Target, a DUF5071 domain-containing protein from Lachnospiraceae: MGTDIDTIFKMLSWNSSEKEQLRGIDEAKKIEYLSVLFQPIEDKSVWENCAKVISSKSDNELKKYMNNMFEWIKDMNWPGAFDIYARIKRMNVDCIMENYIYAIKIALKYQDINWLDYLSGLIENPEVYKLLPEEYQKLMTKYYNDFWKE

Starting binder, a 123-residue nanobody (VHH): QVQLQESGGGLVQAGSSLRLACAATGSVDNIVVMGWYRQAPGKQRGMVAIIFTAGSTNYADSVKGRFTISRDNAKNTVYLQMNSLKPEDTATYYCHAVGLDRDGGDLSVIDYWGQGTQVTVSS

Here is the predicted structure of the unmutated complex.
């Protein structure tokens, strides 16, 4: 029997010692249902270490959580957001394209300019760019040039 | 495919509090945003507050600091706690959800709306 979830999340907190955090990460890698690791609402102090655990998972393990992955990069100041962003950029494009398009649609619906800025960075991968609908190729190029190329 | 049931509206005096609830049923696994919109007579329907699955929130400027949206993912229910109510908050409040849909390979986002609940704030 593994360590229970509540004990693991206590160890994952940035308030815990570095040694406890590393042990918490090792224990959290054993968690089968990854949904519990995505931005736990009750405690932002664990988000950075949860993101490290999520980043260690394979593309196959992560592909059903891609909406949660893209939601986490709505605000790059959120703990863990850089780790999640980097992990998305390393994923096979087949795993991300459907949810990337959903994220663009939702960000446009809510006029979430910051999210559109961050999402645009993914077109640095030419395979991602080519698979976007033409209207989103144009849109993401505009946001990319405005935000990433200064 | 998704049904939204609001509750908690009513008539209250200015300065009072009120709590709205909205339960989602049906194809709820694909819901990614829930929230509240409102419409006063003669005005356009406007966003009041939204909450994403992971708990990030957006608020209209007119309600920031007074209203709080929260979500119980296990119950697929969102709540709007409305404090320090003003006569200007009088409106029909609509529960809203955004779901993801795939129809014949086309990716789309679908809006679902509740029937609305009246909130009336008297001075």
């Amino acid at each position: 029997m593994g360590t229970d979830i509540d004990t693991i999340f206590k160890m994952l907190s940035w308030n815990s010692s570095e040694k406890e955090q590393l042990r918490g990460i090792d224990e959290a890698k054993k968690i089968e249902y990854l949904s519990v690791l995505f931005q736990p609402i009750e405690d932002k102090s664990v988000w950075e270490n949860c993101a490290k655990v999520i980043s260690s998972k394979s593309d196959n393990e992560l592909k059903k959580y891609m909406n949660n992955m893209f939601e986490w990069i709505k605000d790059m100041n959120w703990p863990g957001a850089f780790d999640i962003y980097a992990r998305i950029k390393r994923m096979n494009v087949d795993c991300i394209m459907e949810n990337y398009i959903y994220a663009i649609k939702i960000a446009l619906k809510y006029q979430d300019i910051n999210w559109l800025d961050y999402l645009s960075g993914l077109i640095e991968n030419p395979e991602v760019y080519k698979l976007l609908p033409e209207e989103y190729q144009k849109l993401m190029t505009k946001y990319y040039n405005d935000f990433w190329k200064e | 495919q998704v049904q939204l049931q609001e509750s908690g509206g009513g008539l209250v005096q200015a300065g009072s509090s009120l709590r709205l609830a909205c339960a989602a049923t049906g194809s709820v696994d694909n819901i990614v945003v829930m929230g509240w919109y409102r419409q006063a007579p003669g005005k356009q329907r406007g966003m009041v507050a939204i909450i994403f699955t992971a708990g990030s929130t957006n608020y209209a400027d007119s309600v920031k600091g007074r209203f709080t949206i929260s979500r119980d993912n296990a119950k697929n229910t969102v709540y709007l706690q409305m404090n320090s109510l003003k006569p200007e908050d009088t409106a029909t409040y609509y529960c809203h959800a955004v779901g993801l849909d795939r129809d014949g390979g086309d990716l789309s986002v679908i809006d679902y709306w509740g029937q609305g609940t009246q909130v009336t704030v008297s001075s």

The site on the target comprises the helical residues Trp47, Asn67, Asn68, Glu71, Lys74, Glu98, Asn99, Tyr102, Lys105, Ile106, Lys109, Tyr110 and Trp115, together with the loop residues Tyr33, Gln39, Ile41 and Trp78. Numbering is sequential along each chain and follows no antibody scheme. All structures and effects on binding are computed, and none has been measured.

In the starting complex, CDR1 and CDR2 of the binder cover target Ile106 and Tyr110, and CDR2 extends to Gln39, Glu71, Lys74 and Trp78. CDR3 lies along the target helix running from Glu98 to Lys109, with a salt bridge at each end. In each round, mutations are made in the binder and judged against the parent sequence, the best design up to that point.

Round 1 introduces Leu100Phe in CDR3, and predicted affinity rises. Leucine touches only target Tyr102, whereas phenylalanine also reaches Asn67 and Ile106. The broader ring probably covers more of this partly hydrophobic surface. The variant becomes the parent sequence.

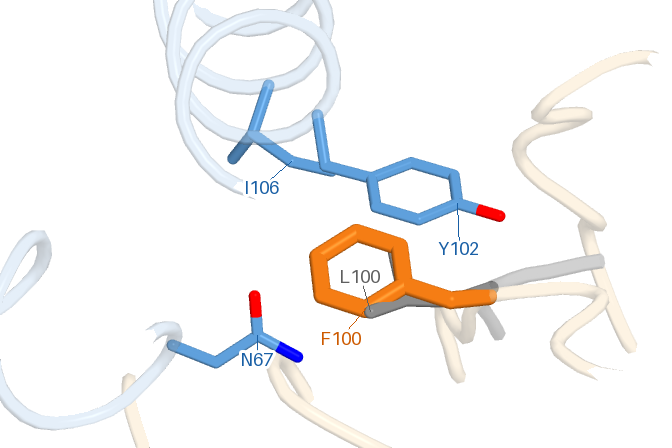
Leu100Phe with the old side chain in gray, the new one in orange, and target Asn67, Tyr102 and Ile106 in blue. These views use one predicted model apiece and draw its polar contacts as dashes; some don't hold up in repeat predictions, and the text doesn't count them.

In round 2, Ala54Ile in CDR2 is strongly disfavored by the calculation. Alanine rests against target Gln39 and Glu71 and forms a backbone hydrogen bond to the latter. Isoleucine keeps the Glu71 contacts but loses Gln39, and the neighboring binder Thr53 loses its own backbone bond to Glu71. A side chain that branches so close to the backbone may distort this part of the loop. The mutation is dropped.

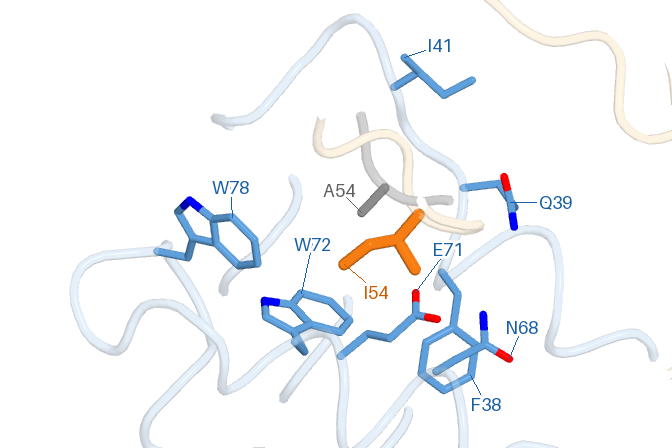
Ala54Ile among target residues including Gln39, Glu71 and Trp78.

Round 3 combines Ala54Ile/Phe100Glu, which ranks much lower. Ile54 now touches target Gln39, Glu71 and Trp78, but the backbone bonds to Glu71 from binder positions 53 and 54 are both absent. Glu100 keeps contact with target Tyr102, gives up Ile106 and forms a hydrogen bond to Asn67. Because Ala54Ile is damaging alone, this result says little about the glutamate. The parent sequence is retained.

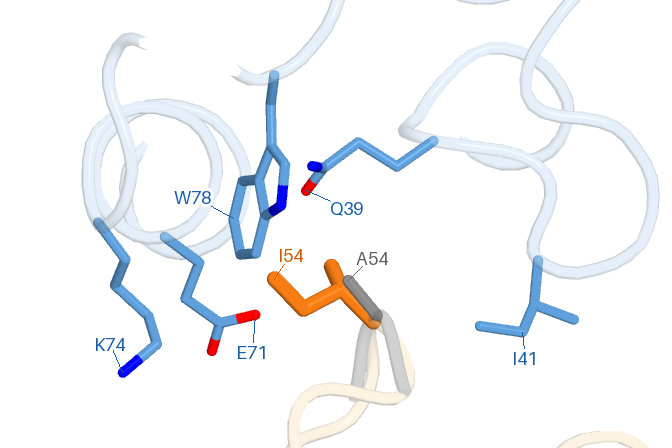
Ala54Ile from the double mutant, beside target Gln39, Glu71, Lys74 and Trp78.

With Phe100Lys/Ser108Pro in round 4, predicted affinity falls sharply. Lys100 forms a salt bridge with target Glu98 and stays against Tyr102, but loses the ring's contacts with Asn67 and Ile106. Position 108 of CDR3 only grazes the target as either serine or proline. The binder also loses the bond from Thr53 to target Glu71 and the contact of Ala54 with Gln39. Either the missing ring or a loop constrained by proline could be responsible, and neither mutation is kept.

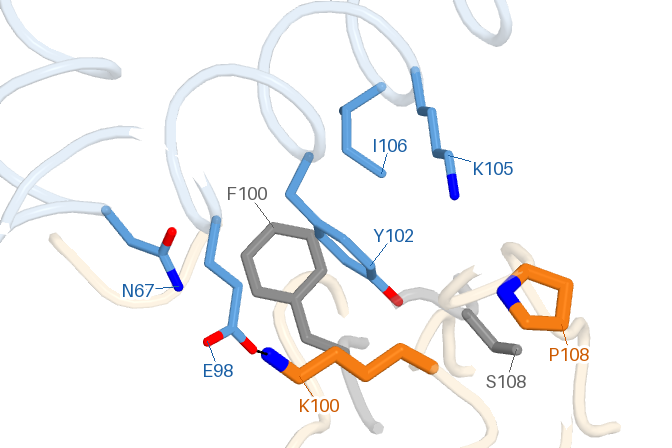
Phe100Lys/Ser108Pro with target Asn67, Glu98, Tyr102, Lys105 and Ile106.

Round 5 tests Asn58Gln/Phe100Glu, and the pair is predicted to boost binding. Asn58 in CDR2 has no persistent partner, while glutamine, one methylene longer, reaches the backbone of target Tyr110 with a hydrogen bond. Glu100 gives up target Ile106 but bonds to Asn67 and still lies against Tyr102, taking over a backbone bond to that tyrosine from binder Asp101. Binder Val32 gains contacts with target Asn67 and Tyr102, and Phe52 gains one with Glu71. The added polar bonds and closer fit plausibly explain the improvement, although neither mutation can be credited separately. Both enter the parent sequence.

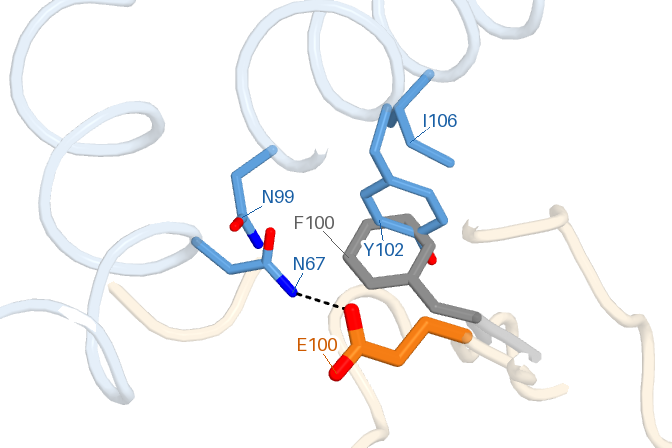
Phe100Glu from the double mutant, with target Asn67, Asn99, Tyr102 and Ile106.

Gly105Asp, in round 6, leaves predicted affinity essentially unchanged. This CDR3 position makes only marginal contact with target Glu98 before and after, so the added negative charge is probably too peripheral to matter. Glycine is retained.

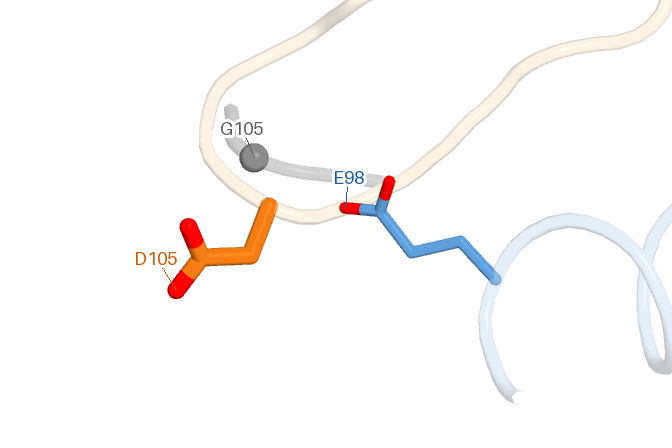
Gly105Asp near target Glu98.

In round 7, Ser56Gly/Leu107Tyr gives a much lower predicted affinity. Removing the serine side chain in CDR2 ends its contact with target Trp78. In CDR3, Tyr107 keeps the leucine's contacts with target Glu98 and Tyr102 and its backbone bond to Lys105, but trades Asn99 for Ile101. The salt bridge from binder Arg102 to target Glu98 disappears, as does the contact of Val32 with Asn67. Both ends of the interface may be weakened, and the pair is discarded.

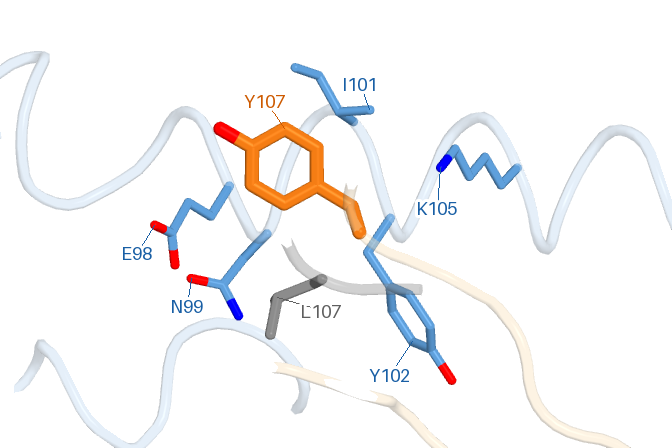
Leu107Tyr from the double mutant, with target Glu98, Asn99, Ile101, Tyr102 and Lys105.

Ala54Asp/His96Thr ranks far lower in round 8. No reliable binding geometry emerges, so the new contacts are unknown. In the parent sequence, Ala54 bonds through its backbone to target Glu71, and His96 in CDR3 only brushes Tyr110. Repulsion between aspartate and Glu71 is plausible, but the loss of histidine may also affect the loop's shape. Neither change is carried forward.

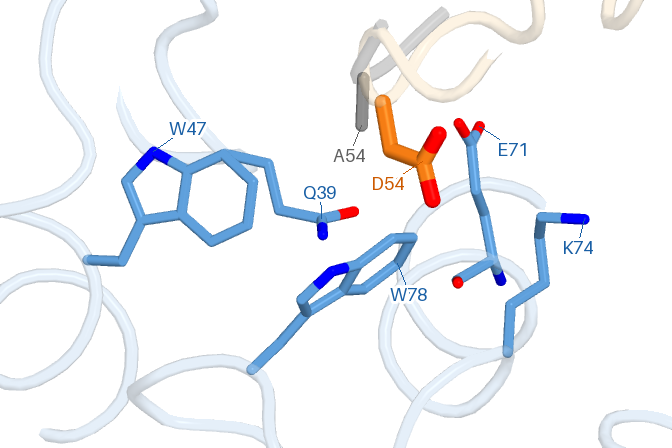
Ala54Asp laid onto the parent pose, near target Gln39, Glu71, Lys74 and Trp78.

Round 9 makes Phe52Val in CDR2, which is predicted to diminish binding severely. The phenylalanine ring sits among target Glu71, Lys74, Ile106, Tyr110 and Trp115, and the valine variant cannot be placed on the target with confidence. Valine is presumably too short to span these aromatic and aliphatic surfaces. Phe52 stays.

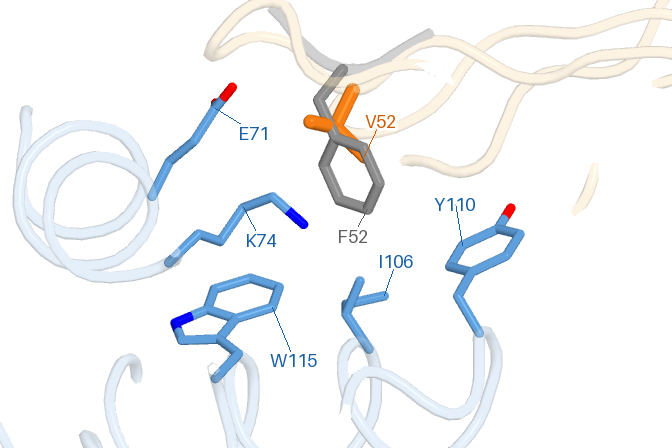
Phe52Val laid onto the parent pose, with target Glu71, Lys74, Ile106, Tyr110 and Trp115.

For Gln58Phe in round 10, predicted affinity is much lower. The ring cannot reproduce the glutamine's hydrogen bond to the backbone of target Tyr110, and it only skims Lys74, Tyr110 and Asp112. This suggests that the position needs a polar group with sufficient reach, so glutamine is kept.

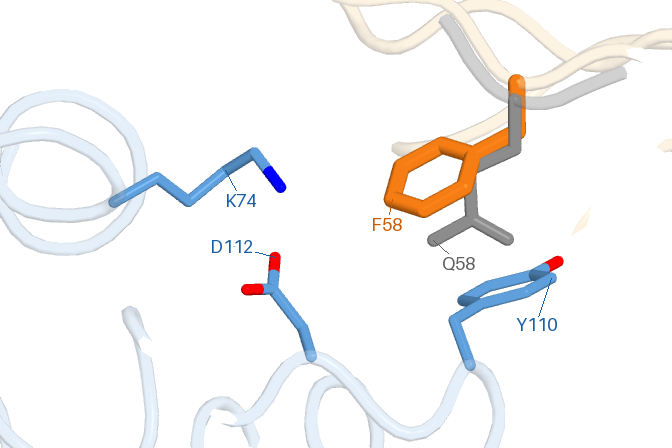
Gln58Phe beside target Lys74, Tyr110 and Asp112.

The calculation heavily disfavors Ser56Pro/Asp111Leu in round 11, and the binder's placement becomes uncertain. Leucine cannot form the salt bridge that Asp111 in CDR3 makes with target Lys109. Proline restricts the CDR2 backbone where Ser56 meets target Trp78. Either could account for the result, and the parent sequence stands.

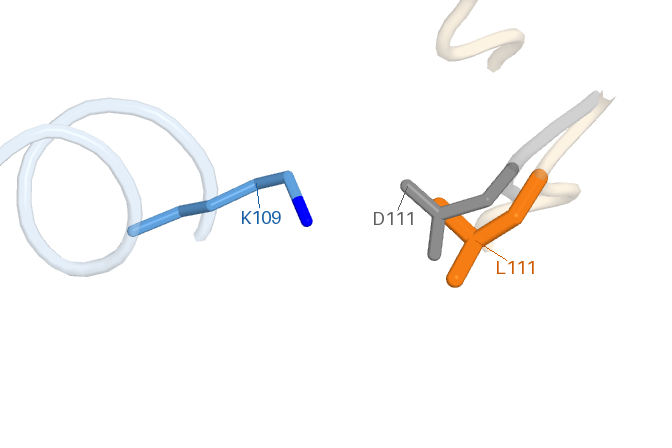
Asp111Leu laid onto the parent pose, opposite target Lys109.

In round 12, Ala54Arg ranks about level with the parent sequence. Arginine preserves the backbone bond to target Glu71 and gives up Gln39. It lies against target Trp47, Glu71, Trp72 and Trp78 and forms a hydrogen bond to the backbone of Phe38. There is evidently room in the model for a long, flexible side chain, so size alone does not explain the isoleucine result. The extra contacts bring no clear predicted gain, and alanine is retained.

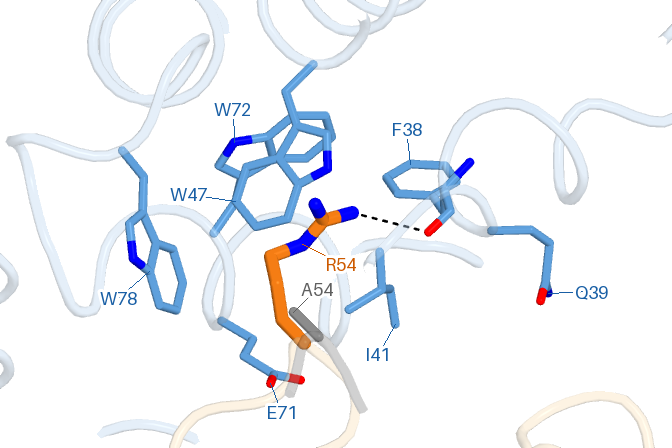
Ala54Arg among target residues including Phe38, Trp47, Glu71, Trp72 and Trp78.

Predicted affinity falls steeply with Gly55Asp/Gly99Ser in round 13. Asp55 in CDR2 settles against target Ile41, which glycine scarcely reaches. In CDR3, Ser99 loses the glycine's backbone bond to target Tyr102, and binder Asp101 bonds to that tyrosine instead. Binder Val32 moves from target Asn67 and Tyr102 to Ile106, and Phe52 loses Glu71. Either glycine may permit a backbone shape that its replacement disfavors, and both are kept.

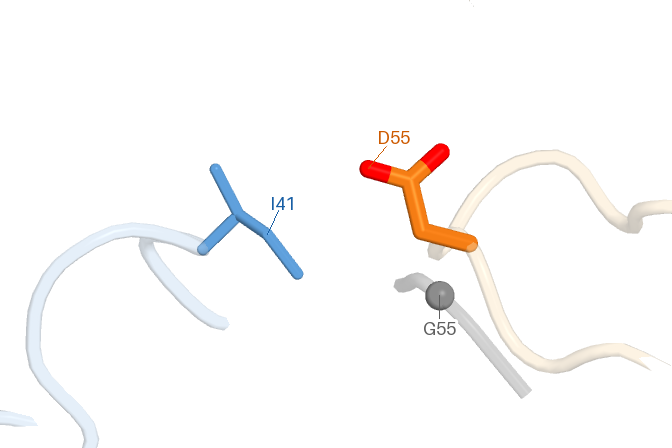
Gly55Asp from the double mutant, next to target Ile41.

Ser108Trp has no appreciable predicted effect in round 14. Serine lies at the fringe of target Tyr102 and Lys105, and even the large indole only grazes Tyr102. The backbone bond from binder Glu100 to Tyr102 is lost without evident cost. The side chain probably points largely away from the target, and the mutation is not adopted.

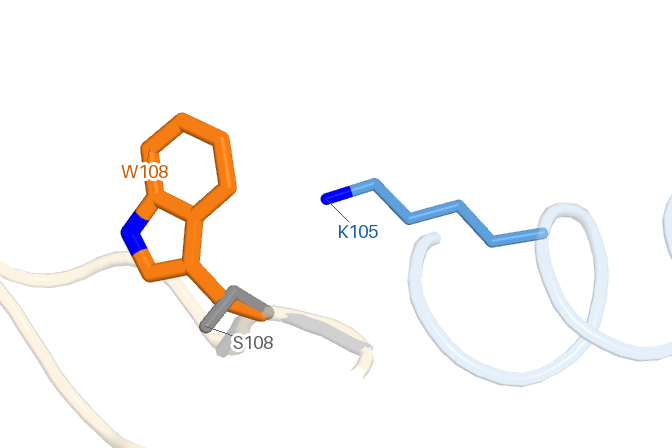
Ser108Trp near target Lys105.

Round 15 pairs Phe52Leu/Ala54Arg, and the variant ranks far lower. Arg54 makes the same contacts as in round 12, where it is neutral, which points to the leucine. Leu52 still reaches target Glu71, Lys74 and Trp115 but loses Ile106 and Tyr110, and new contacts from binder Ser56 to target Lys74 do not compensate. Together with the valine result, this suggests that position 52 needs the breadth of an aromatic ring. The pair is rejected.

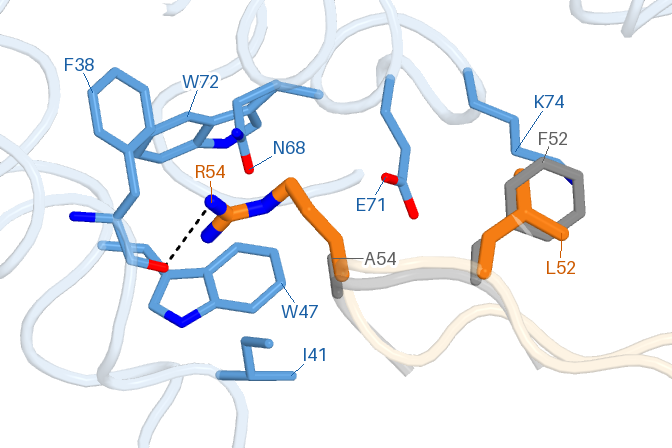
Phe52Leu/Ala54Arg with target residues including Phe38, Trp47, Glu71, Trp72 and Lys74.

With Asp106Tyr in round 16, predicted affinity holds roughly steady. The mutation removes a CDR3 negative charge lying close to target Glu98, and the tyrosine makes only glancing contact with that residue. Any repulsion at this edge therefore appears minor. Aspartate remains in the parent sequence.

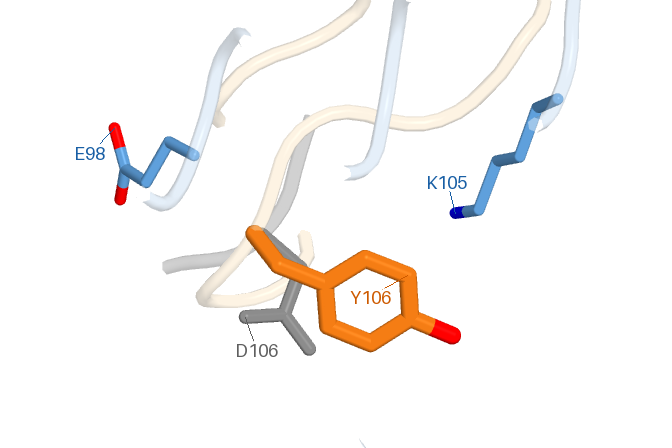
Asp106Tyr near target Glu98 and Lys105.

In round 17, Ser56Leu/Gly99Gln is predicted to diminish binding greatly. Leu56 adds target Glu71 and Lys74 to the existing Trp78 contact, but Gln99 loses the backbone bond to Tyr102 and the binder shifts on the target. Binder Ala54 now meets target Asn67 and Asn68, while Phe52 loses Trp115 and Thr53 loses its bond to Glu71. Both replacements of Gly99 break the same bond, which suggests a need for glycine, although neither is tested alone. The variant is discarded.

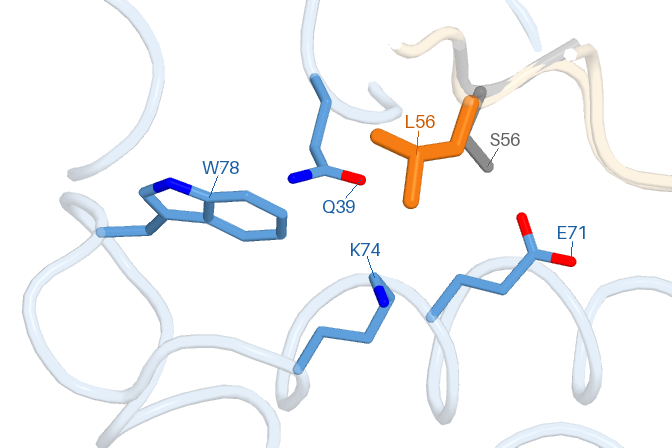
Ser56Leu with the old binder laid onto the new pose, beside target Gln39, Glu71, Lys74 and Trp78.

The best design is the round 5 variant, which differs from the start by Asn58Gln/Leu100Glu. It ranks far higher than the starting nanobody, and its interface is predicted with confidence.

Final sequence: QVQLQESGGGLVQAGSSLRLACAATGSVDNIVVMGWYRQAPGKQRGMVAIIFTAGSTQYADSVKGRFTISRDNAKNTVYLQMNSLKPEDTATYYCHAVGEDRDGGDLSVIDYWGQGTQVTVSS

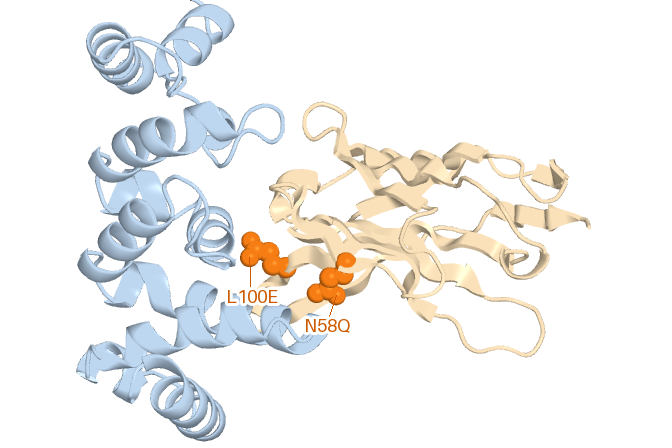
The final complex, with the target in pale blue, the binder in pale orange and the side chains of Gln58 and Glu100 as orange spheres.

For this target, the predictions favor a CDR2 with an aromatic ring at position 52, spanning target Ile106, Tyr110 and Trp115, and a glutamine at 58 that reaches the Tyr110 backbone. They also favor intact backbone bonds from binder positions 53 and 54 to target Glu71, which both alanine and arginine at 54 allow. In CDR3, position 100 does well covering target Tyr102 and engaging Asn67, either as phenylalanine or, alongside Gln58, as glutamate. Evidence from double mutants alone supports keeping binder Gly55, Ser56, Gly99 and Leu107, along with the salt bridges from binder Arg102 to target Glu98 and from binder Asp111 to target Lys109.

The calculations argue against smaller aliphatic residues at binder position 52, isoleucine and possibly aspartate at 54, and phenylalanine at 58. The peripheral positions 105, 106 and 108 each tolerate the single mutation tried there, but offer no predicted gain.